The target is a putative SirA-like protein from bacteria: MTAQTLDVIGLKCPLPILRAKKALAQMQADEVLTVLATDHGAPDDFAAFCRQTGHVLLESSVREDGVFQLVVKHK

The starting binder is a nanobody of 117 residues: QLQLVESGGGLVQAGGSLRLSCTASGSTIVMGWFRQGPGKEREFVASIFTSDSMTYYVDSVKGRFTISRDNAKNTLYLQMNSLKSEDTAVYYCAAVTSVDDDEYQHWGKGTRVTVSS

Predicted structure:
């Protein structure tokens, strides 16, 4: 696993957020974490997480295969 | 072994309210509520982080349900207001105790909620 990509496909809320919190805690300001998730609530959860924490949600998209791609920049 | 004991289920008319409780026997990182309605798969309802109390909800319950936790009692609550017939389900308390878990590993036996119209 690289510090830049977090694979949480198959994990249900709020496990994607839990893993993202752990990853971001080990990252520096302005570093970017790409999160791959399949939980239907993930886009809204990450938007709320970024609002609460001050991280920046750079991208919230759905890939052709149905996987959510959530790109978070560390504050 | 972590034990989760739910209570508070029952029969209630649409528009009514119920409060569910779940007492945990040990430390948790995340606690949450799931539900399984007739003929449906178990679905996420709400969760709360033990450390910072951040909460997450499925869209269908936002504004109606409030998850909370009493740290001193190690007890999780779900306040359910403005209940609808589609909220009828068995409600399960669930917990995560390790950041490395790929799923909720700890589950209660469930408490039934029936919403009549």
């Amino acid at each position: 696993m690289t510090a830049q990509t977090l694979d949480v496909i198959g994990l249900k809320c709020p496990l994607p957020i839990l893993r993202a919190k752990k990853a971001l805690a080990q990252m520096q300001a302005d570093e970017v974490l790409t999160v791959l998730a399949t939980d239907h609530g993930a886009p809204d959860d990450f938007a709320a997480f970024c609002r609460q924490t001050g991280h920046v949600l750079l991208e919230s998209s759905v890939r052709e295969d149905g996987v959510f791609q959530l790109v978070v920049k560390h504050k | 072994q972590l034990q989760l004991v739910e209570s508070g289920g029952g029969l209630v008319q649409a528009g009514g309210s119920l409060r569910l409780s779940c007492t945990a026997s040990g430390s948790t990182i995340v606690m949450g509520w799931f539900r399984q309605g007739p003929g449906k798969e178990r679905e996420f309802v709400a969760s709360i982080f033990t450390s910072d109390s951040m909460t997450y909800y499925v869209d269908s319950v936002k504004g109606r349900f409030t998850i909370s936790r009493d740290n001193a009692k190690n007890t999780l609550y779900l306040q359910m207001n403005s209940l609808k017939s589609e909220d009828t389900a068995v409600y399960y308390c669930a917990a995560v105790t390790s950041v490395d878990d790929d799923e909720y590993q700890h589950w209660g036996k469930g408490t039934r909620v029936t919403v009549s119209s």

Residues are numbered sequentially along each chain, without an antibody scheme. The site on the target comprises a loop from L11 to P14, a helical stretch bearing nonpolar L15, I17 and L18 beside basic R19, K21 and K22, and another bearing D45, A48, F49, R51, Q52 and T53.

All structures, and all verdicts on whether a swap strengthens, weakens or preserves binding, are computed rather than measured. Each candidate is made from the best design so far, the template, and compared with it.

The first candidate combines S51->D and V99->D in the binder, and in terms of predicted binding it improves on the start. S51 only grazes target K21, whereas D51 forms a salt bridge with it. D99 keeps the valine's contacts with target L18 and K22 and its backbone hydrogen bond to R19, and adds a salt bridge to K22. Both acids complement the basic helix, but this comparison cannot divide the credit. The candidate becomes the template.

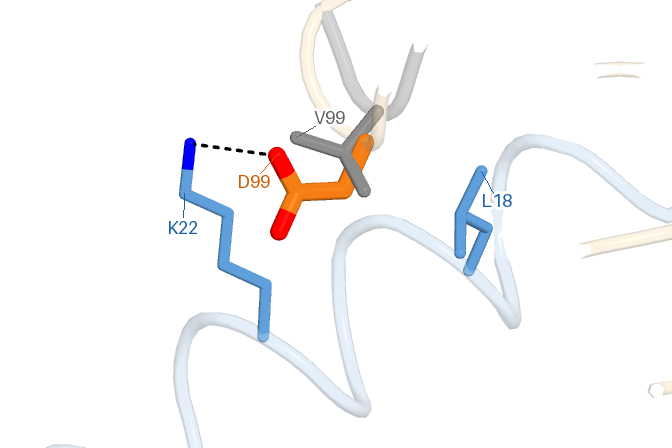
V99->D, with the old side chain in gray, the new one in orange, and target L18 and K22 in blue. Here and below, any dashes link polar atoms that lie close in one sampled model; a bond that most other predictions lack is treated as absent in the text.

After D102->E, the modelled interface is about as stable as before. Either acid lies against target L11 and pairs with R19, so the extra methylene seems to be accommodated without benefit. The template keeps D102.

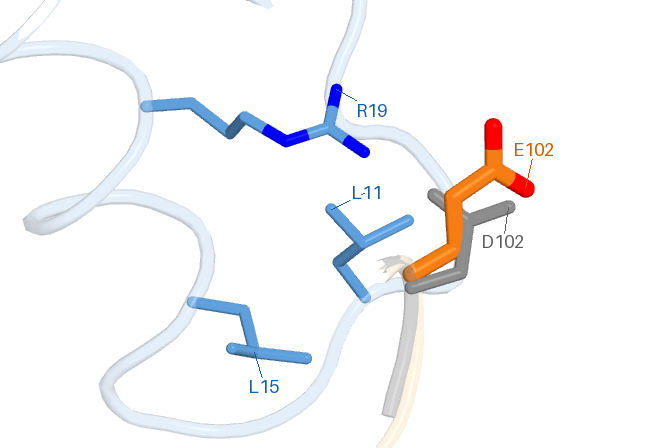
D102->E beside target L11, L15 and R19.

With D52->Q, predicted affinity is compromised. The aspartate forms a salt bridge with target K21, while the neutral glutamine finds no lasting partner. Polarity alone is apparently no substitute for charge here, and D52 stays.

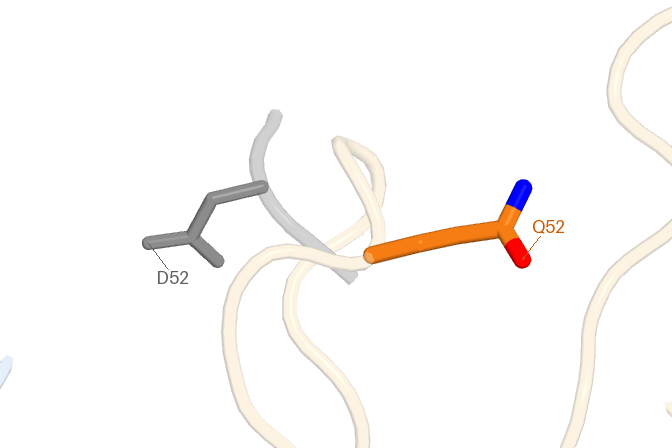
D52->Q, with the old binder laid onto the new pose and no target residue near enough to draw.

Computed binding is essentially unaltered by I29->V. Valine is a carbon smaller but still reaches target L18, preserving the nonpolar contact. The template is unchanged.

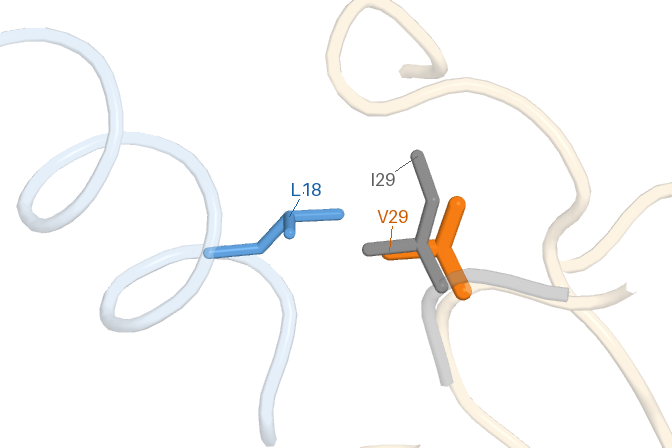
I29->V beside target L18.

In predicted binding, D52->T is a step backward. Threonine merely brushes target K21, and the salt bridge is gone. Binder F49 also loses touch with that lysine, while binder D102 gains a contact with target K22. As with glutamine, the missing charge is the likely cost, and the swap is dropped.

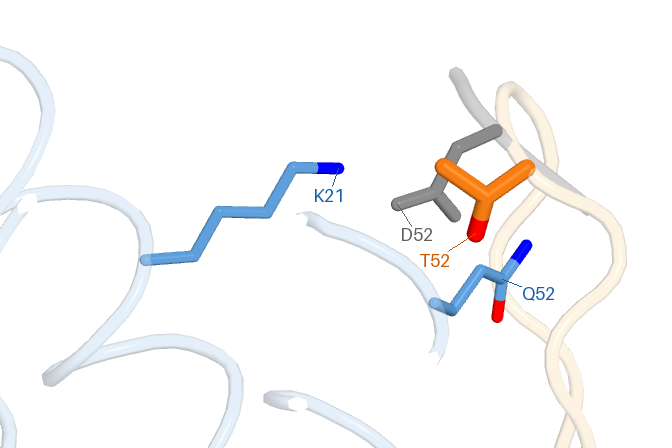
D52->T near target K21 and Q52.

The interface after I29->L is expected to be about as stable as the template's. Leucine has no steady hold on target L18, where isoleucine rests, which suggests that this contact contributes little. I29 remains.

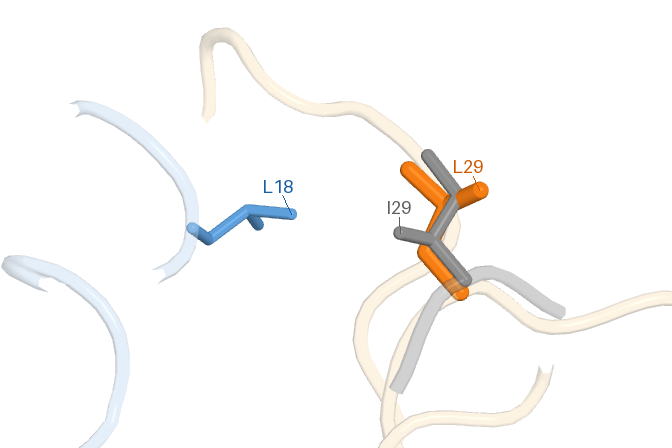
I29->L near target L18.

Swapping binder F49->E lowers the predicted affinity. The phenyl ring covers target P14, I17, L18 and K21. Glutamate retains L18 and forms a salt bridge with K21, but binder D51 loses its own bridge to that lysine. The candidate seems to give up nonpolar coverage merely to exchange one ion pair for another, and it is set aside.

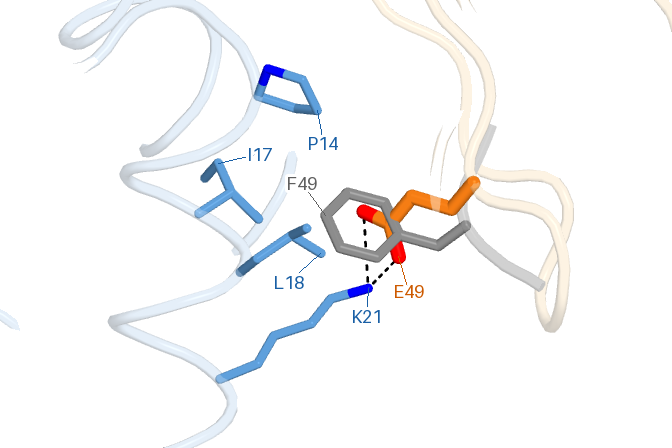
Binder F49->E among target P14, I17, L18 and K21.

For Y104->F, the computation gives tighter binding. Both rings rest on target P14, and binder V30 loses its contact with that proline, so the contacts do not explain the gain. One possibility is that the tyrosine hydroxyl is costly to withdraw from water. F104 enters the template.

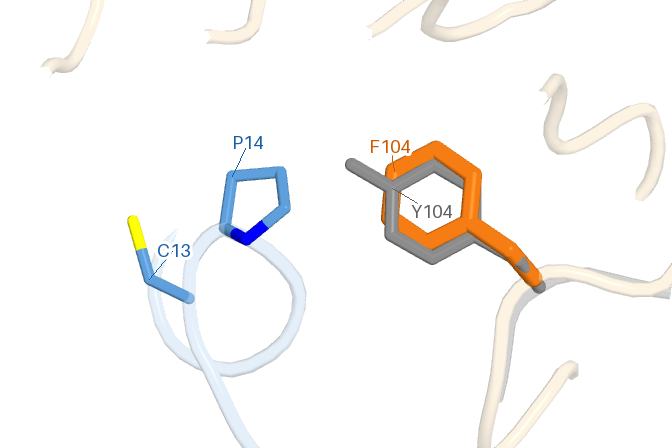
Y104->F beside target C13 and P14.

In terms of predicted binding, S47->W is a large step backward. Serine touches target P14, and tryptophan reaches both C13 and P14. However, binder F49 comes away from target P14 and binder Y56 from target I17. The bulky indole may be crowding its neighbours out of their places, and the swap is not kept.

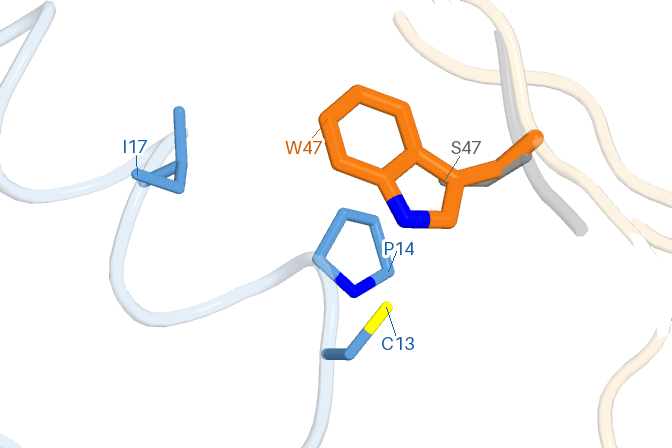
S47->W beside target C13, P14 and I17.

After D52->W, the modelled interface is far less stable. Tryptophan spreads over target K21, F49, Q52 and T53, but forfeits the aspartate's salt bridge. Elsewhere, binder D99 gains a bridge to target K21, and binder D100 a backbone hydrogen bond to target K22. These additions evidently do not compensate. Lost charge fits all three replacements of D52, and bulk may add to the penalty here. The template keeps its aspartate.

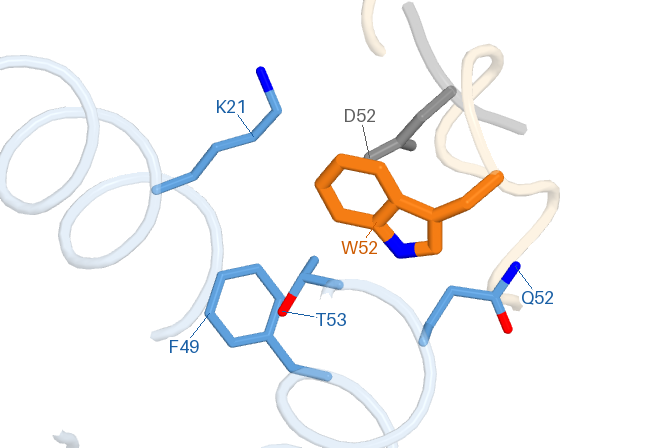
D52->W among target K21, F49, Q52 and T53.

The reversion D51->S reduces predicted affinity. The salt bridge with target K21 gives way to a glancing contact. Because binder D99 is still present, this candidate isolates position 51 and indicates that its acid helps in its own right. D51 is retained.

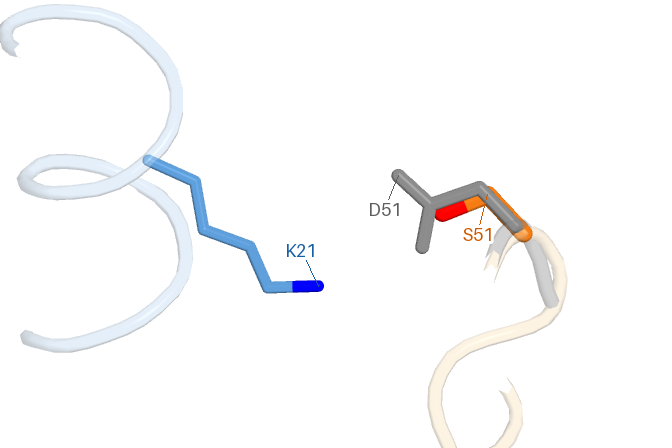
D51->S beside target K21.

Computed binding stays about the same with D100->I. The backbone hydrogen bond to target R19 survives, while the salt bridge to K22 disappears. Salt bridges are not equally valuable, and this one may be dispensable because binder D99 already pairs with the same lysine. The template keeps D100.

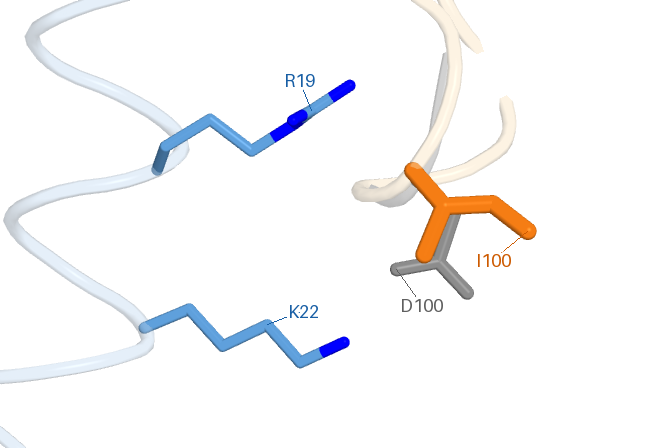
D100->I near target R19 and K22.

For predicted binding, E103->Y is neither a gain nor a loss. Both side chains only skim target L15, so even a marked change in chemistry probably has little to act on. E103 stays.

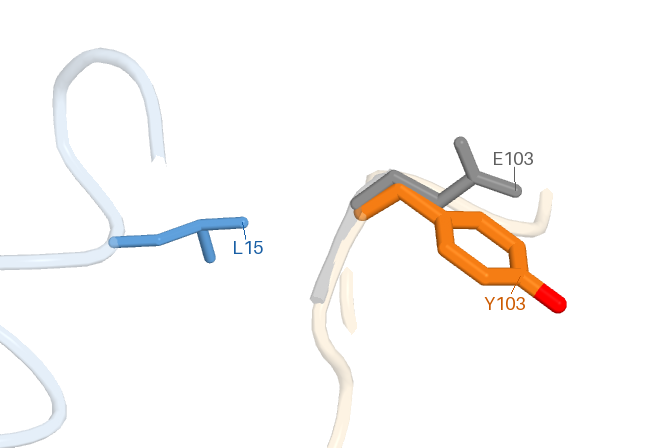
E103->Y near target L15.

The interface after Y56->F is predicted to be more stable. Either ring lies against target C13, I17 and D45, leaving the difference unexplained by contacts. A ring without a hydroxyl may be easier to bury on this partly nonpolar surface. F56 is carried forward.

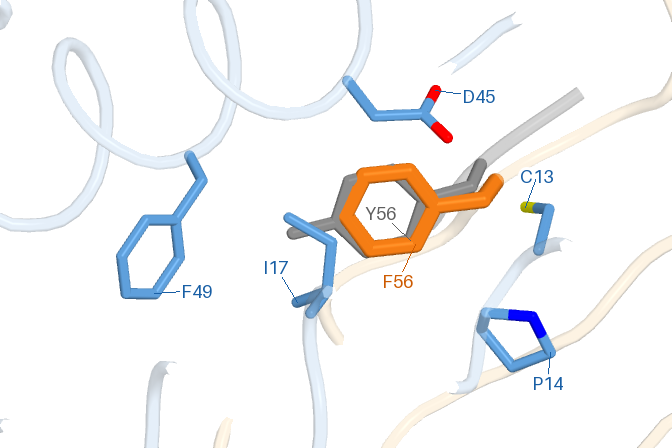
Y56->F among target C13, P14, I17, D45 and F49.

Expected affinity falls with F56->D. Aspartate keeps the contact with target C13, loses I17, and brings a negative charge close to target D45. Nearby contacts rearrange: binder M54 reaches target I17, for example, while binder F44 leaves target P14. Repulsion and lost nonpolar surface are both plausible causes, and the template keeps F56.

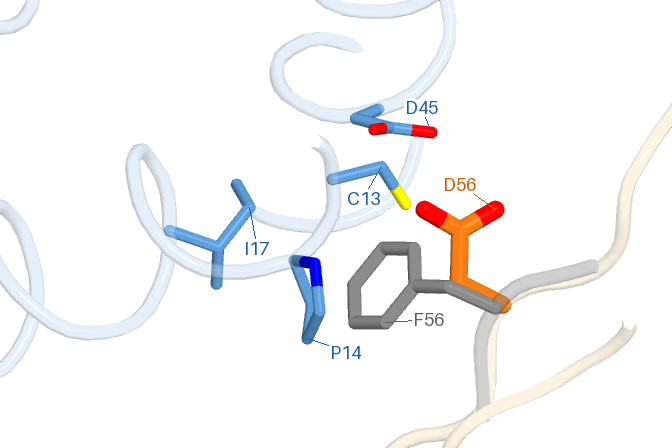
F56->D among target C13, P14, I17 and D45.

S47->K is computed to bind more tightly. In place of serine's contact with target P14, lysine runs along C13 and forms a salt bridge with D45. The pose shifts, so that binder V30 regains target P14, binder F56 reaches target A48, and binder T55 makes a backbone hydrogen bond to target Q52. Binder F44 and F49 meanwhile leave target P14, and binder D102 leaves target L18. The new ion pair is a likely contributor, though its effect cannot be separated from the repositioning. K47 joins the template.

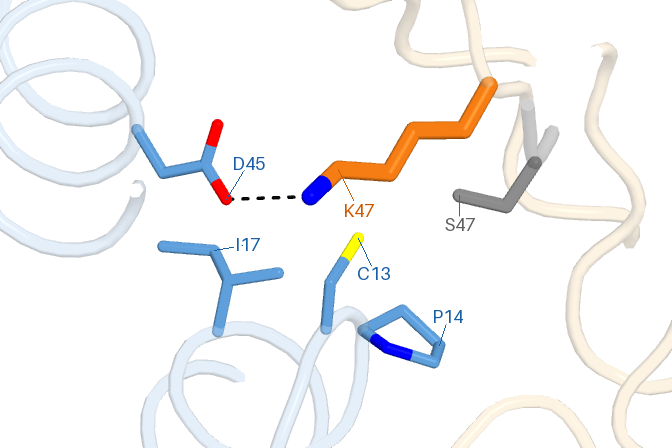
S47->K among target C13, P14, I17 and D45.

In terms of modelled binding, F56->W is a setback. Tryptophan preserves contacts with target I17, D45 and F49 and adds a hydrogen bond to the backbone of D45, but loses A48. The smaller, wholly nonpolar phenyl ring appears to fit this space better, and it stays.

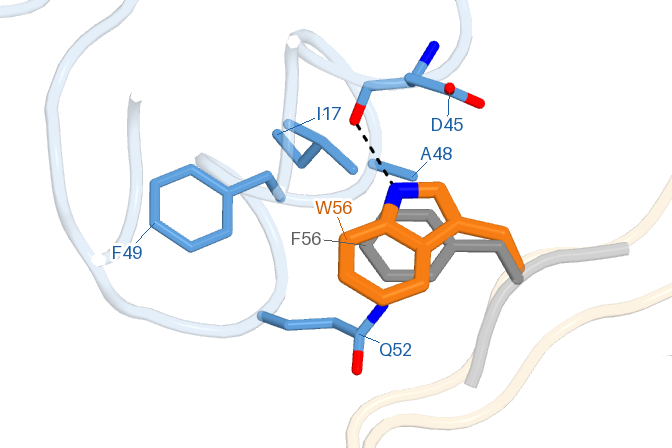
F56->W among target I17, D45, A48, F49 and Q52.

After K47->L, the predicted interface is far less stable. Leucine touches target P14 but gives up C13 and the salt bridge to D45. The pose shifts, and among other changes binder I29 leaves target L18 and binder V30 leaves target P14. Together with the tryptophan result, this suggests that position 47 tolerates a small serine and rewards a flexible cation, but is poorly served by nonpolar bulk. The template keeps K47.

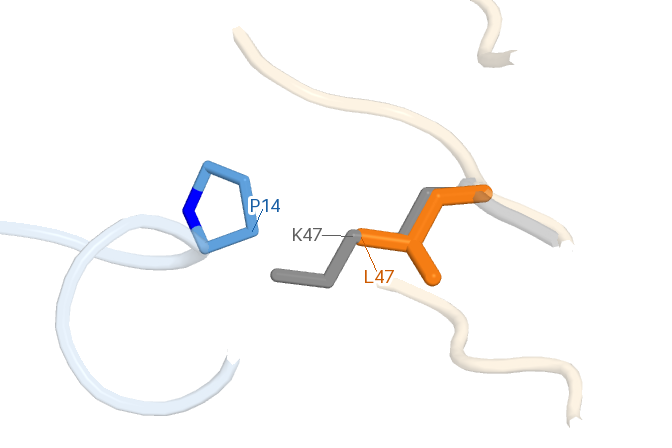
K47->L beside target P14, with the old binder laid onto the new pose.

The best design carries S47->K, S51->D, Y56->F, V99->D and Y104->F. Its interface is modelled with confidence, and its predicted binding is far better than that of the start.

Its sequence is: QLQLVESGGGLVQAGGSLRLSCTASGSTIVMGWFRQGPGKEREFVAKIFTDDSMTFYVDSVKGRFTISRDNAKNTLYLQMNSLKSEDTAVYYCAAVTSDDDDEFQHWGKGTRVTVSS

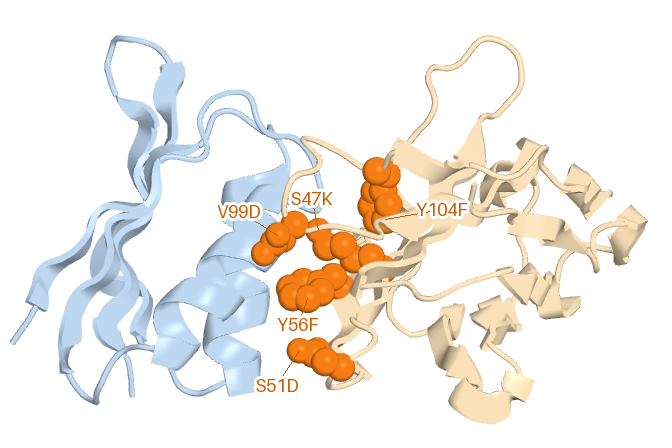
The whole final complex, with the target in pale blue, the binder in pale orange, and side chains that differ from the start as orange spheres.

Against this target, the predictions favor matched charges around a nonpolar centre. Binder positions 51 and 52 do best with aspartates facing target K21, and position 47 with a lysine reaching target D45. Binder D99 pairs with target K22, although its separate value is untested. Phenylalanine is preferred, among the residues tried, at binder position 49 over target I17, L18 and K21, at 56 against target I17, D45, A48 and F49, and at 104 on target C13 and P14. Binder positions 29, 100, 102 and 103 accept the swaps tried with little predicted effect.

The predictions disfavor removing the charge at binder position 51 or 52, replacing the ring at 49 or 56 with an acid, enlarging the ring at 56, and placing nonpolar bulk at 47 or 52, even when the larger side chain touches more of the target.